Interviewer: The target is the protein NrdI, with this sequence: MLIAYDSKTGNVKRFINKLKLPAVQIEEQMTIEEPYVLITYTTGFGQIPERVSSFLKKNAQNLVGVAASGNRNWGEKFAKSADLIADHYNVPVISKFELSGTFGDVERFKQEVSRVAAY

The starting minibinder is: SKREKRIEEVKLDLKQDRKGLKRYKRKLRRQIKKVEKKPEKSERELMEIEDTKLDIIALKKEIAELEAELAELEAQ

Co-folded model of the target and the binder:
């Protein structure tokens, strides 16, 4: 399962490094032609980053799940970008994690990705 | 205005990041105390401590970037 990600302050990148799965950082003109899971960060007030939104408009066909990093102090808006993407594109939220994620977050993410890949 | 809206967003982001930093500093202290009390220290627990230190560094970097943005916006 391919992982597509974007990272602003390195949090998502460090989560990616813990996963040790094939991963690519998104680019605006990029086209992904195989099933993928998106991992993004959350901007203030739970918004989807502009780069991520632009990428998804061109790559929605192969999106099979989404995860996001956030800050738990935001409460209801914690990692809300994942919920917005999931609702808009009709895909499951794989996980939400704080900052670079715990090792438990990594293990749960791998389990959920395996379940999505089996179906 | 657009500038004034961005100033308020940055201030709120800073507030939440500073709260997160306090939480992670407390988390780090607890992680260190837990390991110091054990006669046998697991590699996993030591890696978790290092990981928490890196998260704190990333938070401090984000706070510094927001502080710089706020200063630029307020100087306009």
């Amino acid at each position: 399962m391919l992982i597509a990600y974007d990272s602003k302050t390195g949090n998502v990148k460090r989560f990616i490094n813990k996963l040790k799965l094939p991963a690519v950082q998104i680019e605006e003109q990029m086209t992904i032609e195989e099933p993928y899971v998106l991992i993004t960060y959350t901007t203030g007030f739970g918004q989807i980053p502009e780069r991520v939104s632009s990428f998804l408009k061109k790559n929605a066909q192969n999106l099979v799940g989404v995860a996001a990093s956030g800050n738990r102090n935001w409460g209801e808006k914690f990692a809300k970008s994942a919920d917005l993407i999931a609702d808009h594109y009709n895909v499951p939220v794989i996980s939400k994690f704080e900052l670079s994620g715990t090792f438990g977050d990594v293990e749960r993410f791998k389990q959920e990705v395996s379940r999505v890949a089996a179906y | 205005s657009k500038r004034e809206k961005r100033i308020e967003e940055v201030k709120l982001d800073l507030k939440q990041d500073r709260k997160g930093l306090k939480r992670y500093k407390r988390k780090l202290r607890r992680q260190i105390k837990k390991v110091e009390k054990k006669p046998e220290k697991s590699e996993r627990e030591l890696m978790e401590i290092e990981d928490t230190k890196l998260d704190i560094i990333a938070l401090k970097k984000e706070i510094a970037e927001l502080e710089a943005e706020l200063a630029e916006l307020e100087a306009q």

Designer: All structures and binding outcomes discussed here are computer predictions, not measurements.

Interviewer: Any binding benefit from D13Q in the binder?

Designer: Yes, a predicted benefit. This position on the first helix only grazes target G44 and W74 with either side chain, so the contacts don't explain the gain. Removing a negative charge beside that patch may help. The mutant becomes the reference, the design that subsequent mutations build on and are compared with.

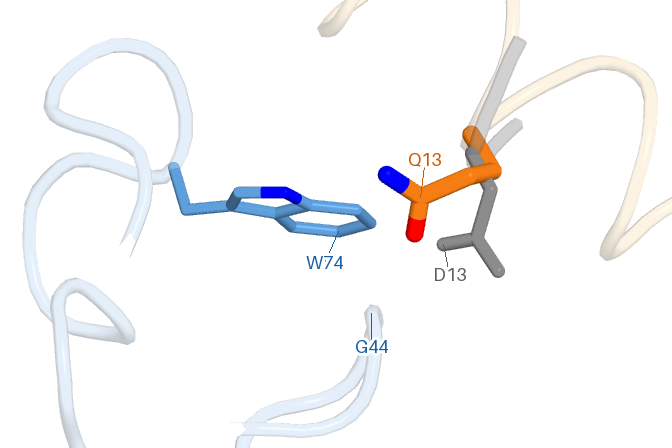
D13Q beside target G44 and W74, with the old side chain gray, the new one orange and target residues blue. Each close-up shows one of several predicted models, with close polar atoms joined by dashes; a bond that most other predictions lack is treated as absent in the text.

Interviewer: Does Q13Y/Y24H/E62L tend to improve or spoil binding?

Designer: It tends to spoil predicted binding, so the reference stays. Y13 lies against target G44, F45 and W74 and hydrogen-bonds to the F45 backbone. However, H24 lacks the tyrosine's hydrogen bond to target E98, and L62, on the second helix, loses a faint touch with target T9. Added contacts at one site don't guarantee a better design.

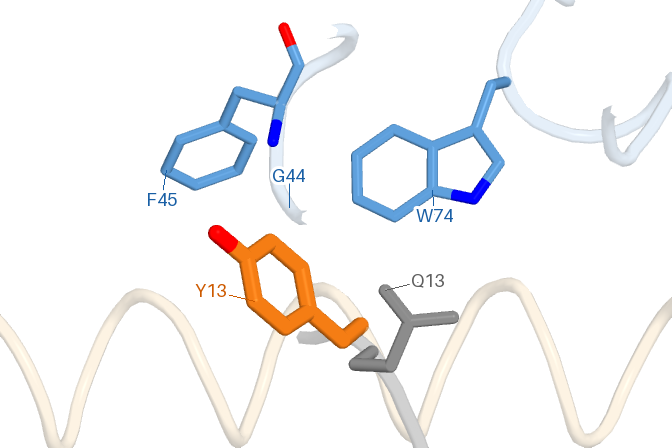
Q13Y with target G44, F45 and W74.

Interviewer: Would K5Y/Q16F/G20L outcompete the reference?

Designer: Yes, it is predicted to, and it becomes the reference. Y5 reaches target F45, where lysine had no steady contact. F16 still rests on target N73 and W74, while L20 fills in against target N71, E98 and L99. The added nonpolar surface plausibly outweighs binder R23's lost hydrogen bonds to N71 and N73, though no single mutation can take the credit.

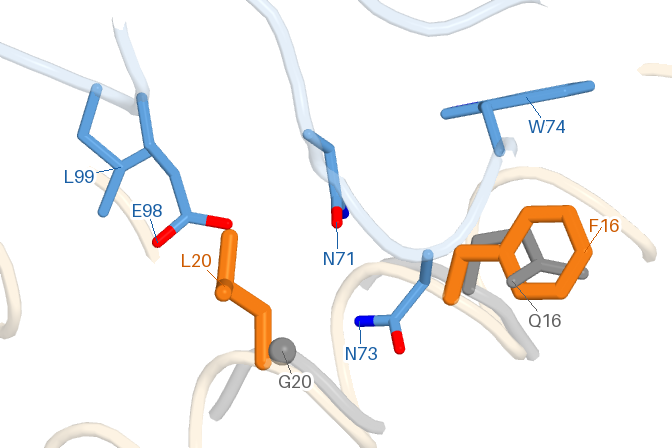
Q16F/G20L with target N71, N73, W74, E98 and L99.

Interviewer: Any benefit from E9S/L12Y/D55L?

Designer: None. It's a large predicted liability, with no reliable placement on the target. In the reference, binder E9 and L12 lean on target F45, while binder D55 forms a salt bridge with target R14 and a hydrogen bond with target S100. Leucine can make neither bond, which may be part of the trouble.

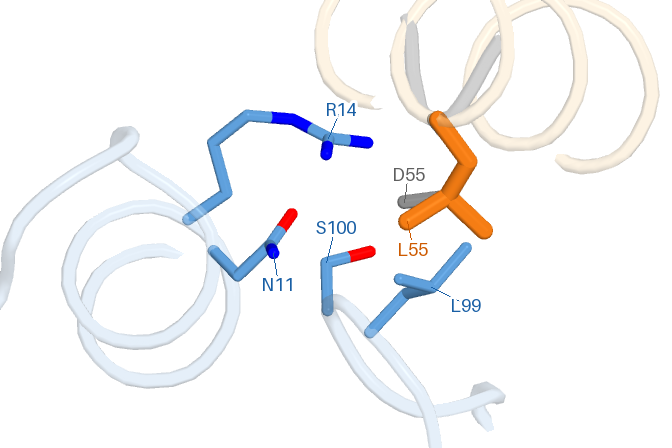
D55L laid onto the reference pose, with target N11, R14, L99 and S100.

Interviewer: Could you tell me whether Y24F/R44Y/E48D improves or spoils binding?

Designer: It is predicted to spoil it badly. F24 stays against target E98 and L99 but lacks the hydroxyl that bonds to E98. On the second helix, Y44 keeps arginine's contact with target F103, while D48 trades packing there for target T102 and a bond to the F103 backbone. Binder D17 also loses its bond to target N71. No single cause stands out.

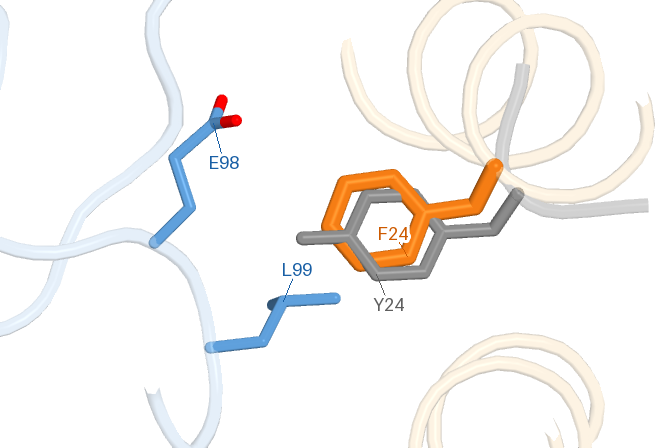
Y24F with target E98 and L99.

Interviewer: Would E8D/Y24W/E62Q beat the reference for the target?

Designer: Plausibly not; the predictions look evenly matched, and the reference stays. D8 loses a slight touch with target F45, and W24 keeps the packing but not the hydrogen bond at target E98. Q62 gains a bond to target T9. Either these changes offset each other or they matter little.

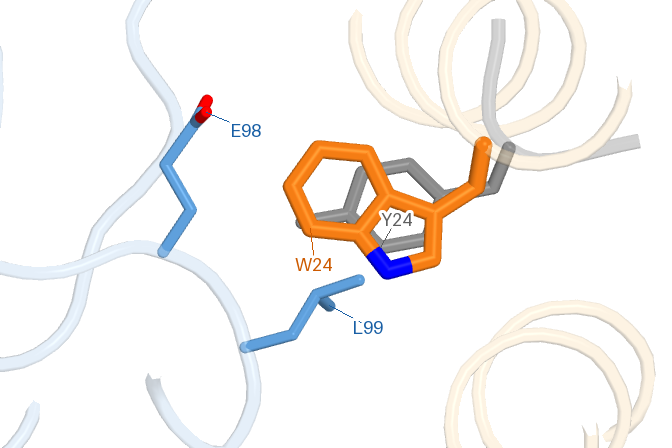
Y24W with target E98 and L99.

Interviewer: Does binding gain anything from L54D?

Designer: No predicted benefit, no harm, so leucine stays. An acid near target R14 might seem attractive, but both side chains merely brush it from the second helix, and no salt bridge forms.

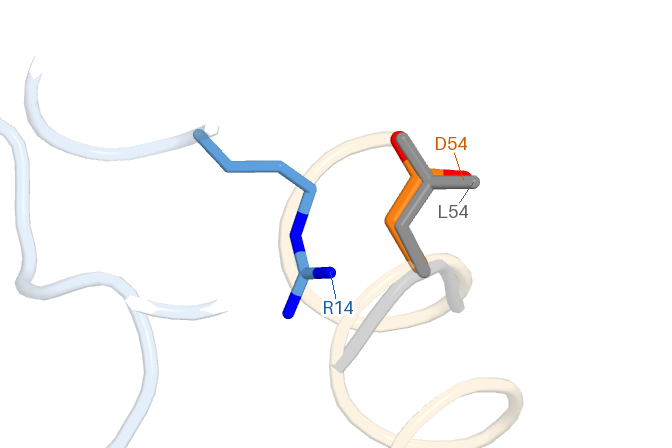
L54D beside target R14.

Interviewer: Does R23K/E48L/D55E tend to help or hurt?

Designer: It hurts predicted binding severely, leaving no dependable pose. In the reference, binder R23 pairs with target E98, binder E48 rests on target F103, and binder D55 pairs with target R14. R23K and D55E both preserve charge, so side-chain reach and shape may matter, although E48L could also be responsible.

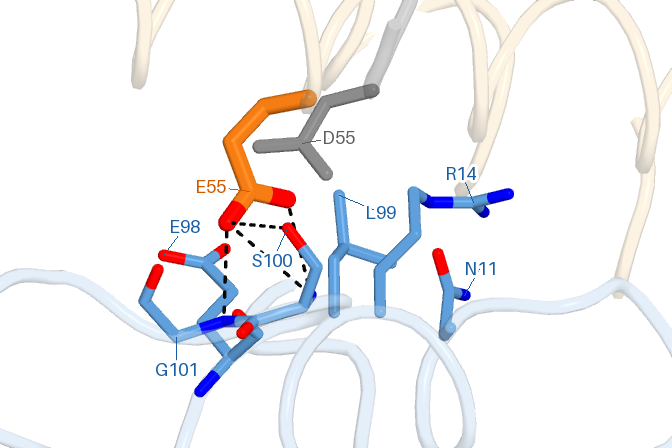
D55E with target N11, R14 and E98 through G101.

Interviewer: Would L12I/D17H/D51Y outcompete the reference?

Designer: No, it is expected to lose by a wide margin, and the binder sits differently. I12 leaves target F45 and W74, and H17 meets target L99 instead of bonding to N71. Y51 only skims target E107, giving up aspartate's salt bridges to target R14 and K18. Losing that charged anchor could contribute to the shift.

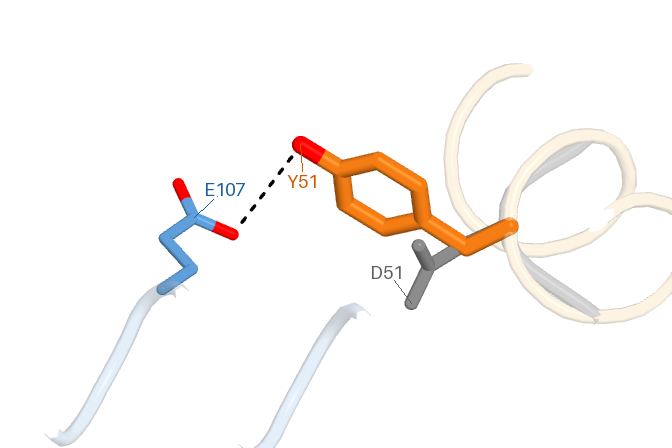
D51Y near target E107, with the old binder laid onto the new pose.

Interviewer: Any binding benefit from K19E/Y24M/A58P?

Designer: Neither benefit nor harm is predicted, so the reference stands. E19 hydrogen-bonds to target N73, where lysine simply rested, and position 58 stays marginal to the interface, even as proline. M24 keeps target L99 but lets go of E98, again suggesting that tyrosine's hydrogen bond is dispensable in some combinations.

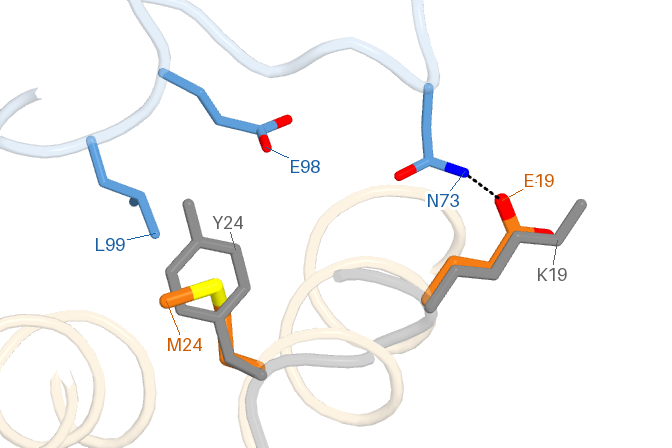
K19E/Y24M with target N73, E98 and L99.

Interviewer: I'd like to know whether D51V/L54M/A58V improves or spoils binding.

Designer: It spoils modelled binding greatly. M54 and V58 sit more closely against target R14 and T9, respectively, and V51 meets target F103. But valine cannot replace aspartate's salt bridges to target R14 and K18. As with D51Y, the likely lesson is that this basic patch needs an acidic partner.

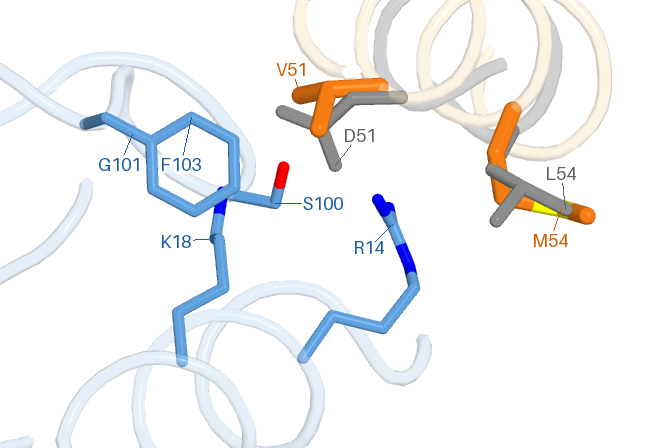
D51V/L54M with target R14, K18, S100, G101 and F103.

Interviewer: Would F16S/L20H/D55I win against the reference?

Designer: No, it is predicted to lose heavily, with no trustworthy bound arrangement. Serine removes the ring that lay on target N73 and W74, histidine puts a polar ring where leucine met target L99, and isoleucine cannot pair with target R14. Every mutant replacing binder D55 has lacked a clear pose, which implicates that position without isolating it.

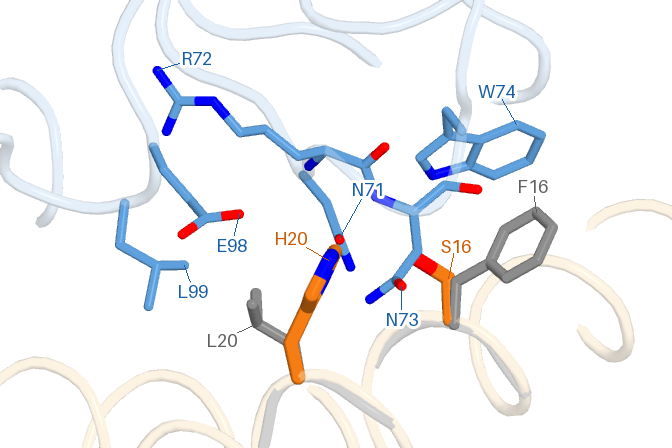
F16S/L20H laid onto the reference pose, with target N71 through W74, E98 and L99.

Interviewer: Is there any benefit from E8A/L12Q/E62K?

Designer: Yes, a predicted benefit, and this mutant becomes the reference. A8 still only grazes target F45, Q12 preserves leucine's packing on target F45 and W74, and K62 settles against target T9, which glutamate hardly reached. These small contact changes explain little. Removing negative charge may contribute, but the mutations' effects can't be separated.

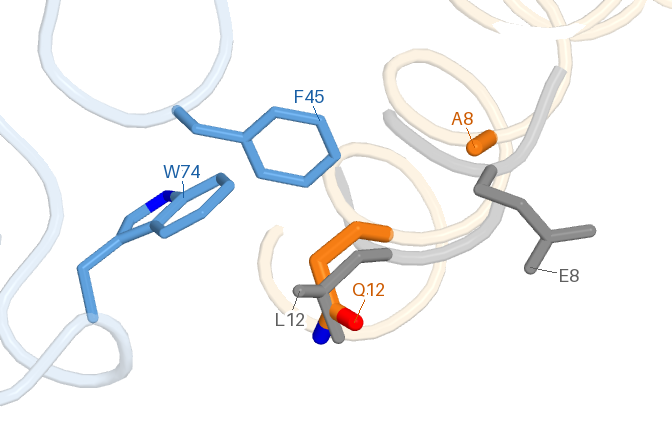
E8A/L12Q with target F45 and W74.

Interviewer: Does E9K/F16L/Y24F tend to improve binding or spoil it?

Designer: It spoils it considerably in the prediction. K9 reverses a charge and keeps target F45 but loses G44. L16 retains phenylalanine's partners, while F24 drops the bond to target E98. Elsewhere, binder Y5 leaves target F45 and Q47, and binder K62 leaves target T9, suggesting that the disturbance spreads beyond the mutated sites.

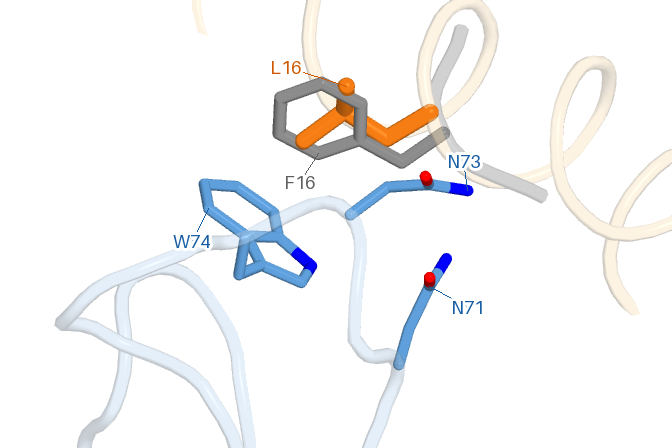
F16L with target N71, N73 and W74.

Interviewer: Would E9H/R23K/R44L outcompete the reference?

Designer: No, it is expected to lose. H9 adds a hydrogen bond to the backbone of target G44, and K23 maintains the salt bridge to target E98. L44 still touches target F103 but cannot reproduce arginine's salt bridge to target E107. That loss, along with binder Y5's bond to target Q47, may outweigh the gain.

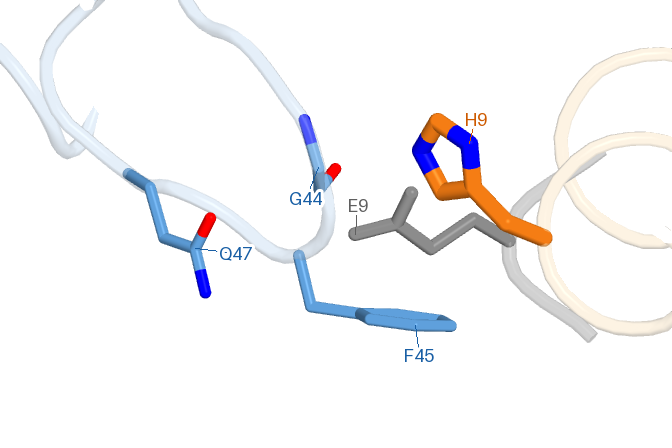
E9H with target G44, F45 and Q47.

Interviewer: Any binding benefit from E9D/K19D/L20Y?

Designer: None. It's a major predicted liability. The shorter D9 no longer reaches target G44 and F45, and D19 nearly loses target N73. Y20 makes new hydrogen bonds to target N71, E98 and the R72 backbone, but binder Q12 comes off F45 and binder F16 loses its backbone bond to N71. The bulkier ring may be nudging the first helix out of place.

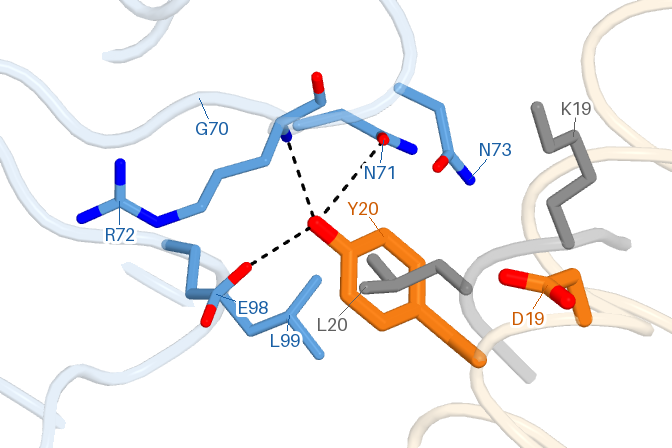
K19D/L20Y with target G70 through N73, E98 and L99.

Interviewer: Could you say whether L20T improves or spoils binding?

Designer: It is predicted to spoil it. Threonine hydrogen-bonds to target N71 and N73 but gives up leucine's packing across target N71, E98 and L99, and binder F16 loses its backbone bonds to those asparagines. With the mutation made alone, this is good evidence that the site prefers leucine's nonpolar bulk to a small polar group.

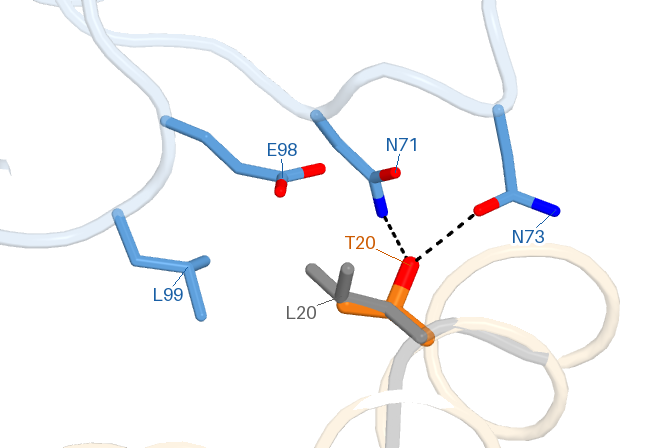
L20T with target N71, N73, E98 and L99.

Interviewer: Would K62T beat the reference?

Designer: Plausibly not; they are modelled as evenly matched, and lysine stays. Both side chains rest against target T9, so a positive charge seems unnecessary here.

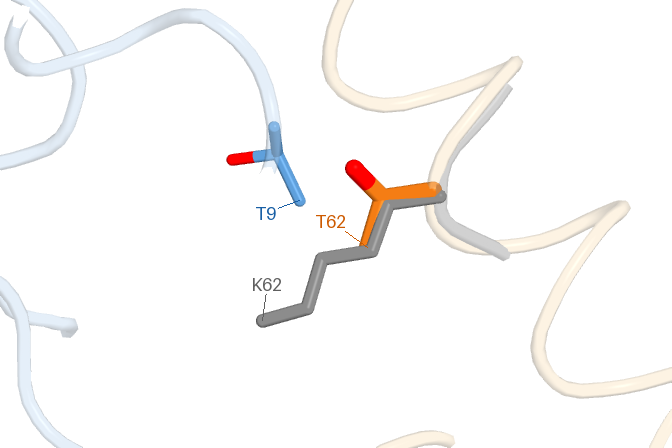
K62T beside target T9.

Interviewer: Any gain from A8M?

Designer: No predicted gain or harm, so alanine stays. Methionine makes fuller contact with target F45, but binder Y5 loses its bond to target Q47 and binder E9 comes away from target G44. The changes may simply cancel.

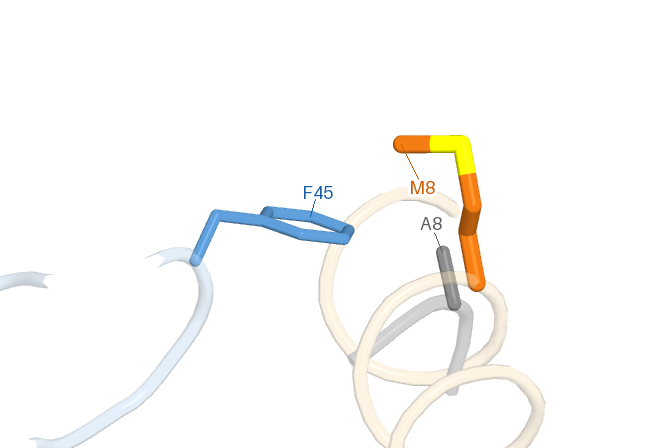
A8M beside target F45.

Interviewer: Which design comes out best overall?

Designer: The one carrying K5Y/E8A/L12Q/D13Q/Q16F/G20L/E62K. It is predicted to be far better than the start, with a confidently modelled interface. Its sequence is: SKREYRIAEVKQQLKFDRKLLKRYKRKLRRQIKKVEKKPEKSERELMEIEDTKLDIIALKKKIAELEAELAELEAQ

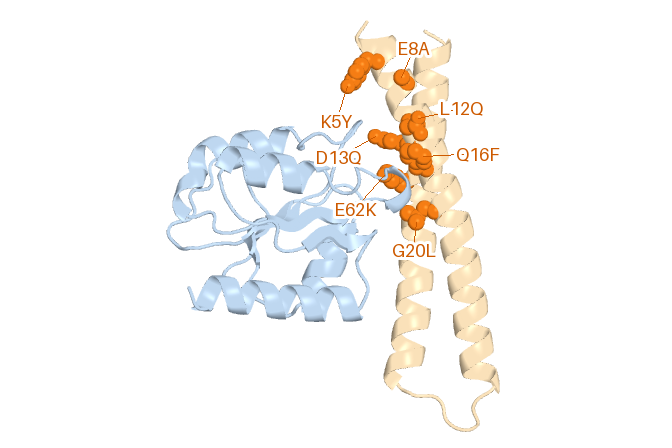
The final complex, with the target pale blue, the binder pale orange and side chains that differ from the start as orange spheres.

Interviewer: So what does this target want from a binder?

Designer: On the first helix, the predictions favor broad packing. Binder Y5, E9, Q12 and Q13 cover the target's aromatic F45 and W74, with neutral glutamine preferred to aspartate at 13. An aromatic F16 lies on target N73 and W74, and a nonpolar L20 spans target N71, E98 and L99. Around them, binder D17 bonds to N71 and binder R23 pairs with E98.

On the second helix, they favor complementary charges: short acidic side chains at binder 51 and 55 for the target's R14 and K18 patch, and arginine at 44 to meet target F103 and E107. That evidence comes from combined mutations, so it is less direct than the case for Q13 or L20.

The predictions argue against replacing binder D51 or D55, or exchanging L20's packing for hydrogen bonds. Every mutant altering binder E9 also does worse, though never with that change alone. Tyrosine is a safe choice at binder 24, with tryptophan and methionine tolerated in combination. Binder positions 8, 54 and 62 look the most forgiving, each accepting a single substitution with little change in predicted binding.